# Side-chain swaps in a minibinder against a carboxymuconolactone decarboxylase-like domain-containing protein

Target sequence: MTTPEYELLNQQAHTPRIHAANLPIVREDSAPPEVAPLYARFRSHFNRPTVPGILQCFATHPPLLEHMMGLAEAMLFSDGALGRQQKELIATFISSINECAYCADSHGFFLRTHGASDELLRAALTCDHQSSSLSPRQQALLTFAKKVNDNSAALVPTDIEDLRGQCYSDLQIAEVIHLTALFATFNRVVNAFGLSSQDLLLPKSPEEA

Starting binder sequence: SAEAVAAAEEVLKEIDDPDLVAIFRRRIRMAGKYTPIERLAARTNHRLEYRQYRRRHGLDGDKALGKRKEEILDRAL

Modelled complex:
Amino acid sequence: MTTPEYELLNQQAHTPRIHAANLPIVREDSAPPEVAPLYARFRSHFNRPTVPGILQCFATHPPLLEHMMGLAEAMLFSDGALGRQQKELIATFISSINECAYCADSHGFFLRTHGASDELLRAALTCDHQSSSLSPRQQALLTFAKKVNDNSAALVPTDIEDLRGQCYSDLQIAEVIHLTALFATFNRVVNAFGLSSQDLLLPKSPEEA
Amino acid sequence: SAEAVAAAEEVLKEIDDPDLVAIFRRRIRMAGKYTPIERLAARTNHRLEYRQYRRRHGLDGDKALGKRKEEILDRAL
């Protein structure tokens, strides 16, 4: 699937290089033979002209890249027990808590394109899981995800019962746990490499207007 | 405001580090055209990335740019 915002970024008169301030990524234009086919598969499968910077972080270890691509497809880019908007809400919120500008921007963009209001997006970006703009069900979801992210060792059965009380199934609760850990993994990797935000939530440059 | 953006563009010309310019450039050029949610996103991303830049360069609480330049750039965001 083509992502219009990536196309807008690629339409600039000069396209800025993906910036990784701490550790070099495996760039598309210099991908070694064990990486280039994986990048080609990503572009073809998702119908995208470029490979996202986070995948270029994983590509230092090609088997890791391949399995992380598969994991993201299985858990993030398909419906599961949670709907896609719920998954992106968790991702945006957790990424904002973990101060990952790249991830909060990317997932915030997907959250908006999957129907979130400006108020919902604002709550996620400002780490405000108690916002009056959130339903009680959404508040409980994000409260639980935050505890999984921040202090998983302190989780107790009443944390689970609070979600059950909001009509989440055990399968959905397990999915929140897995997704939160996965997003935290991405947040840590991106931050460690020093990957800059793509600014997907912002309007296109004046050249593209 | 257009005045704030123009002042910020002049400050960016004085900055030699292209990585530092890149942190500010895109967000400032469009700042006068942002909706409220876009402005929140721009300021959030900027705050995080500029803080990380200062940490990498040992400039926490100090002078990546100096107070005057930082105030001019911040007003444009």

The site combines target helices bearing Ala101, Asp105 and Leu121 with loops around His19, Glu99 and Ser196 to Ser205. The 77-residue binder meets it mainly through helices 2 and 3. All structures and binding outcomes here come from computation, not measurement.

Each mutant is built on the baseline, the best design so far, and replaces it only by ranking better.

## 1. R26H, R27K, Q52T

Together, R26H, R27K and Q52T are predicted to be harmless, and the baseline stays. On binder helix 2, Lys27 preserves the salt bridge to target Asp199 and adds Leu202, while His26 exchanges glancing contacts for packing against Ser205. On helix 3, Thr52 loses the faint touch on target Glu99 and Asn191, as binder Arg55 pairs with Glu99. Keeping position 27 positive probably explains part of the tolerance.

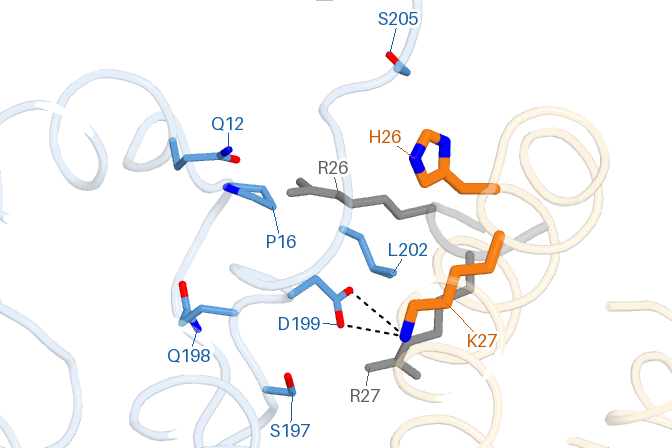
R26H and R27K near target Asp199, Leu202 and Ser205, with old side chains gray, new ones orange and target residues blue. Dashes in these pictures mark polar contacts in a single prediction; the text counts only contacts that most of the models share.

## 2. R27E, A41L, R51K

The R27E, A41L, R51K mutant scores far below the baseline, and its placement is uncertain. Binder Arg27 pairs with target Asp199, which glutamate would likely repel. Leucine may also crowd the spot where binder Ala41 meets target Leu201, whereas Lys51 retains the charge that complements target Glu99.

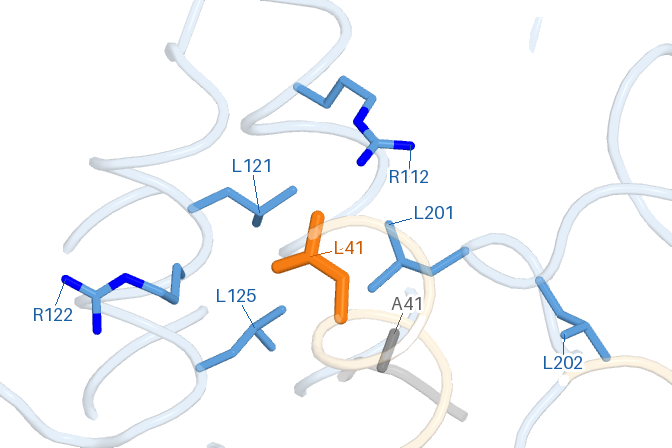
A41L beside target Leu121, Leu125 and Leu201.

## 3. D19E, I37L

With D19E and I37L, the design ranks worse. Binder Asp19 rests against target His19, a contact the longer glutamate loses. Leu37 meets the same target residues as isoleucine: Asp118, Leu121 and Arg122. The lost contact is the visible difference, though altered branching at 37 could also matter.

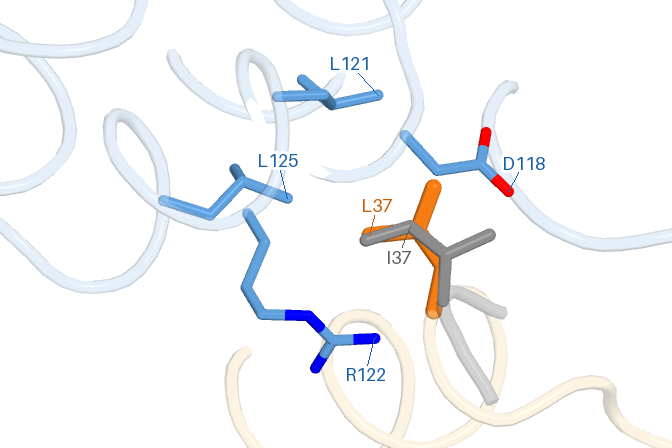
I37L beside target Asp118, Leu121 and Arg122.

## 4. M30Y, E49N

M30Y with E49N is predicted to be very harmful, leaving no reliable binding geometry. In the baseline, binder Met30 lies against target Ser205 and Pro206, while Glu49 touches Ser196 and hydrogen-bonds to the Ser197 backbone. Tyrosine may be too bulky, or asparagine too short.

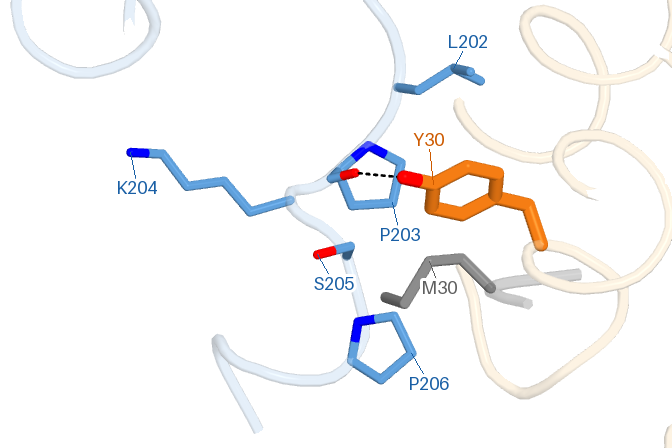
M30Y beside target Leu202, Ser205 and Pro206.

## 5. R27Y, E38L

Under R27Y and E38L, the modelled interface deteriorates sharply, and the new contacts cannot be trusted. Tyrosine cannot replace binder Arg27's salt bridge to target Asp199, and leucine removes the charge from Glu38, which sits against target Pro203. Either loss could be responsible.

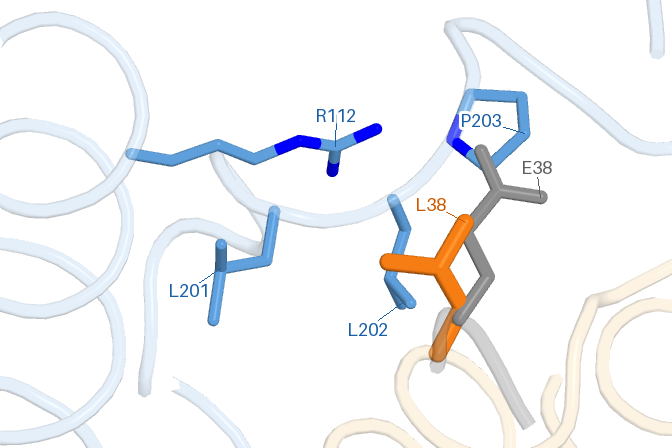
E38L beside target Arg112, Leu202 and Pro203.

## 6. I37Y, E38M, E49Y

The combination I37Y, E38M and E49Y ranks far worse, with no dependable placement. It disturbs helix 3 where binder Ile37 meets target Leu121, Glu38 meets Pro203 and Glu49 meets Ser197. The rings may not fit, or the acidic groups may be missed.

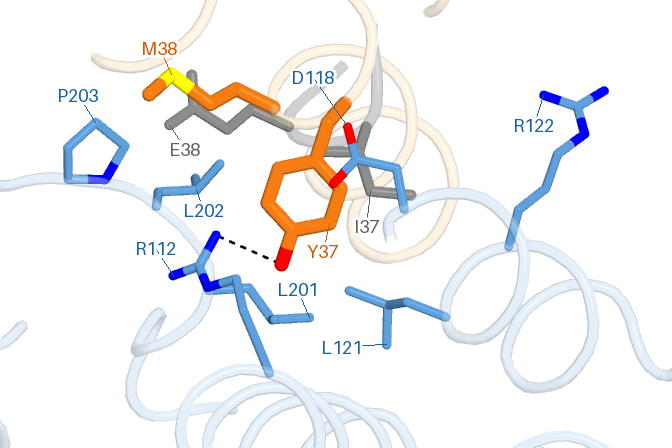
I37Y and E38M beside target Asp118, Leu121, Arg122 and Pro203.

## 7. L40F, A41K, Q52R

L40F, A41K and Q52R together score far below the baseline and yield no convincing complex. Binder Leu40 normally lies against target Arg122 and Thr126, while Gln52 only grazes the surface. A plausible problem is the long, charged lysine replacing binder Ala41 beside hydrophobic target Leu201.

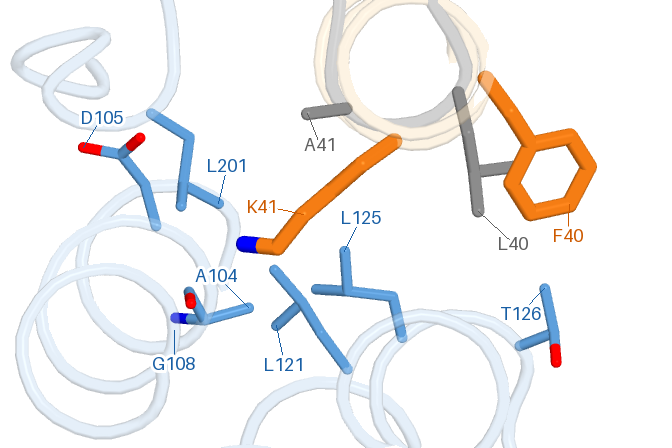
A41K and L40F, overlaid on the baseline pose, near target Leu125, Thr126 and Leu201.

## 8. R27E, M30I

Pairing R27E with M30I is predicted to be very harmful, and the binder's position is unresolved. Branched isoleucine may fit target Ser205 and Pro206 less well than flexible methionine. R27E recurs from mutant 2, strengthening the suspicion of repulsion by target Asp199.

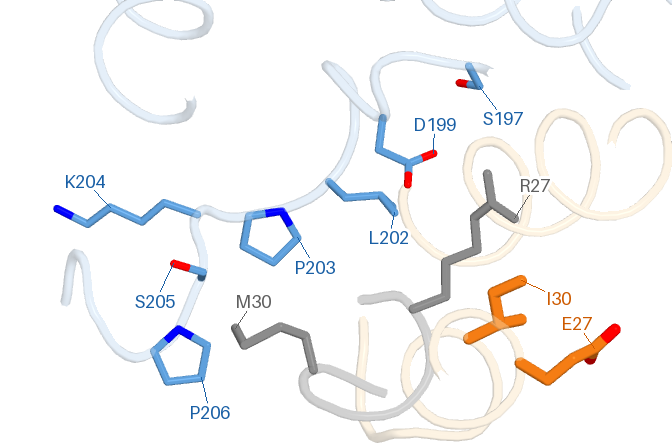
M30I and R27E, overlaid on the baseline pose, near target Asp199, Ser205 and Pro206.

## 9. R29Y, L40M

The R29Y, L40M mutant ranks worse. Binder Arg29, on helix 2, has no lasting target contact, whereas tyrosine reaches Ser205 and Pro206. Met40 keeps leucine's contacts with target Arg122 and Thr126 and adds Leu125. These gains do not explain the decline.

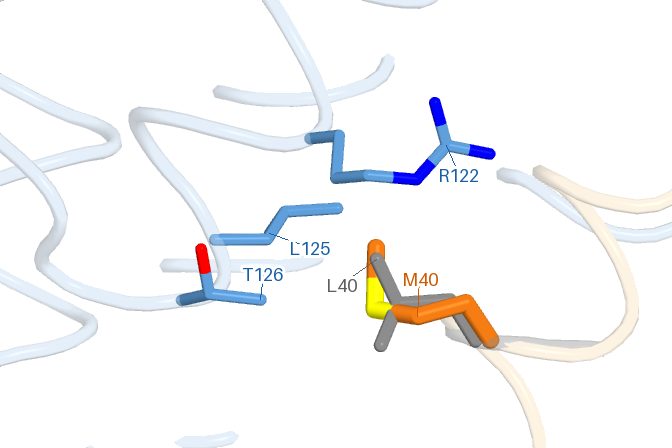
L40M beside target Arg122, Leu125 and Thr126.

## 10. R29V, E49K

With R29V and E49K, the modelled interface deteriorates greatly, and no trustworthy pose emerges. Since binder Arg29 does not steadily engage the target, suspicion falls on reversing the charge of Glu49, whose carboxylate can accept a hydrogen bond from the target Ser197 backbone. Valine's poor helix propensity may contribute too.

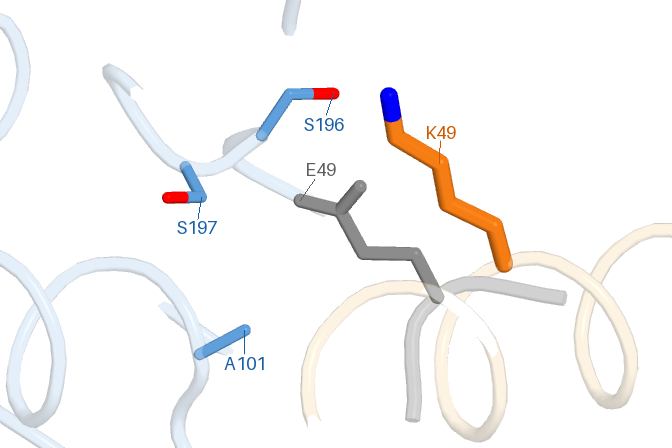
E49K beside target Ala101, Ser196 and Ser197.

## 11. R29H, E38R, N45S

The mutant carrying R29H, E38R and N45S scores far below the baseline, without a clear docking arrangement. Serine may be too short to reproduce binder Asn45's hydrogen bonds to target Ser197 and Asp199. Binder Arg38 also brings positive charge near target Arg112, which might repel it.

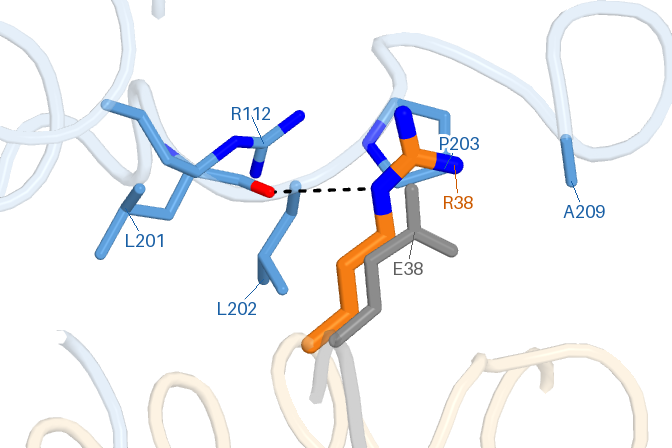
E38R beside target Arg112, Leu202 and Pro203.

## 12. T44V, N45L, L48M

T44V, N45L and L48M are jointly predicted to be helpful, and all three enter the baseline. Binder position 45 trades its hydrogen bonds for packing against target Ala101 and Asp105. Met48 retains target Glu99 and Ala101 and adds Ser96, while Val44 brushes Leu125 where threonine has no stable contact.

Binder Gln52 also gains hydrogen bonds to target Asn191 and the Glu99 backbone. This face of helix 3 seems to benefit from nonpolar packing, although no single swap can take the credit.

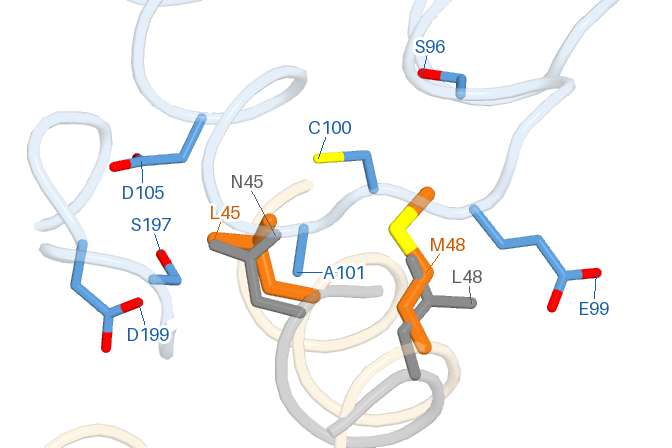
N45L and L48M beside target Ser96, Glu99, Ala101 and Asp105.

## 13. D19E, Q52R

D19E with Q52R ranks about level with the new baseline and is not kept. Binder Glu19 loses aspartate's hydrogen bond to target His19, only skimming it and Ala21. Arg52 exchanges glutamine's hydrogen bonds for one to the target Leu195 backbone, plus contact with Gly194, and binder Glu49 settles against Ser196. Gains may offset losses.

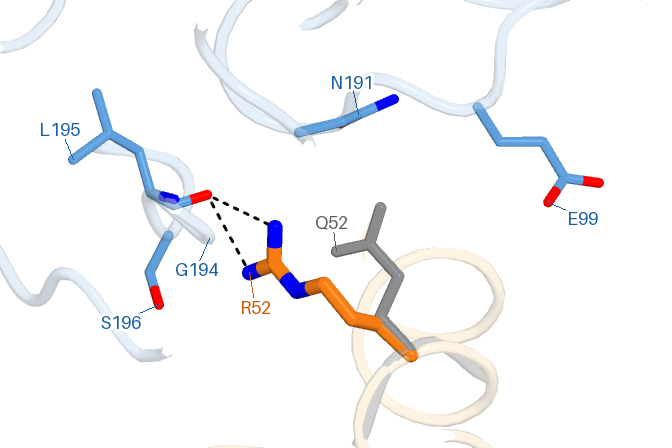
Q52R beside target Glu99, Asn191, Gly194 and Leu195.

## 14. A42W, L45M

The A42W, L45M mutant scores below the baseline. Binder Trp42 meets target Leu202, as alanine does, and Met30 now touches it too. Met45 adds target Ala104 to Ala101 and Asp105. The contacts offer no clear cause, though accommodating tryptophan or ordering a flexible methionine could carry a cost.

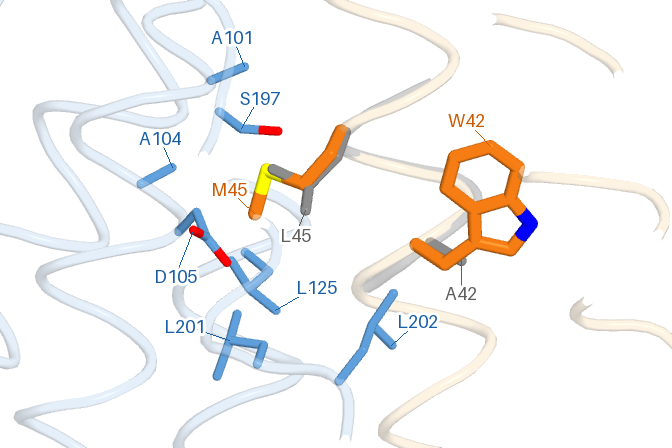
L45M and A42W beside target Ala101, Ala104, Asp105 and Leu202.

## 15. E38K, Q52H

E38K plus Q52H is predicted to be very harmful, and the binder cannot be placed reliably. Histidine may fail to reproduce binder Gln52's hydrogen bonds to target Glu99 and Asn191. Yet every mutant replacing binder Glu38, beside target Pro203, has fallen sharply, suggesting that this glutamate matters.

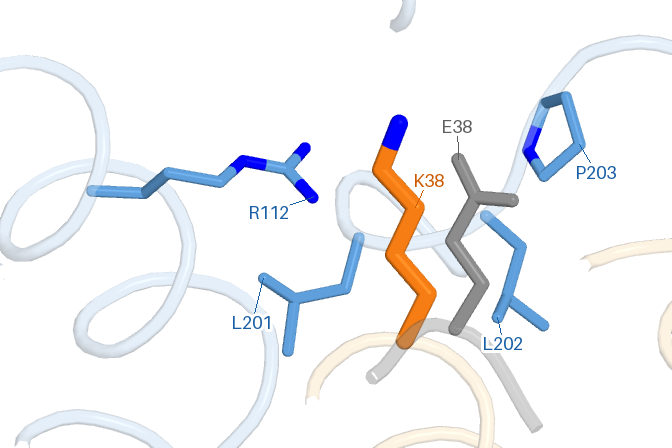
E38K, overlaid on the baseline pose, near target Arg112, Leu202 and Pro203.

## 16. I23K, L45F

With I23K and L45F, the modelled interface improves greatly, and both swaps are kept. On helix 2, Ile23 has no persistent target contact, but lysine hydrogen-bonds to the Ser197 backbone and lies against Asp199. Binder Phe45 keeps target Ala101 and Asp105 and extends to Ala104 and Leu201. Elsewhere, binder Ala41 loses Leu201, and Arg56 gains a hydrogen bond to target Asn22.

The ring plausibly fills space between the target's helix and loop, while lysine engages the polar partners once held by Asn45. Their contributions cannot be separated.

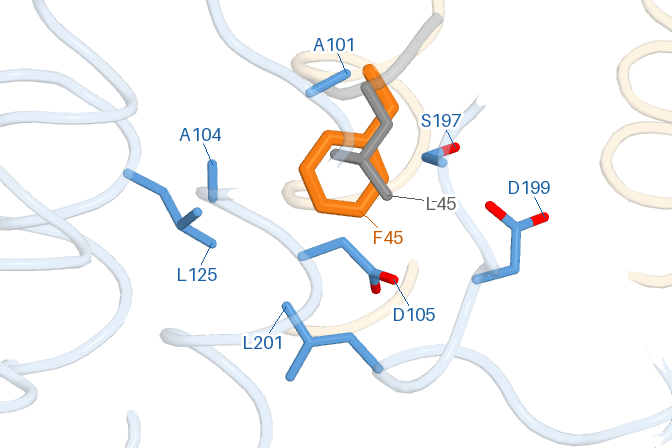
L45F beside target Ala101, Ala104, Asp105 and Leu201.

## The resulting design

Mutant 16 is the best overall, carrying I23K, T44V, N45F and L48M relative to the start and ranking far better, with a confidently predicted interface.

Final binder sequence: SAEAVAAAEEVLKEIDDPDLVAKFRRRIRMAGKYTPIERLAARVFHRMEYRQYRRRHGLDGDKALGKRKEEILDRAL

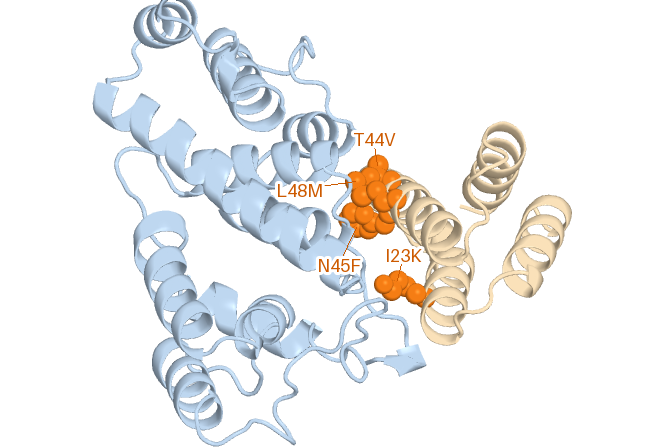
The final complex, with the target pale blue, the binder pale orange and side chains changed from the start as orange spheres.

## What this target wants

Because swaps always come in groups, these preferences are inferences. On binder helix 3, the predictions favor a hydrophobic centre: Phe45 spanning target Ala101, Ala104 and Leu201, supported by Met48. They favor retaining Ile37 and Leu40 against the target helix around Arg122, with small residues at 41 and 42.

Around that centre, they favor positive binder side chains facing target acids: Lys23, Arg26 and Arg27 near Asp199, and Arg51 and Arg55 near Glu99. Binder Asp19 and Gln52 supply hydrogen bonds, while Met30 and Tyr34 cover the target loop from Leu202 to Ser205.

The predictions disfavor losing the positive charge at binder position 27, replacing Glu38 or Glu49, and adding bulk at 41 or 42. Extra contacts alone do not ensure a better ranking.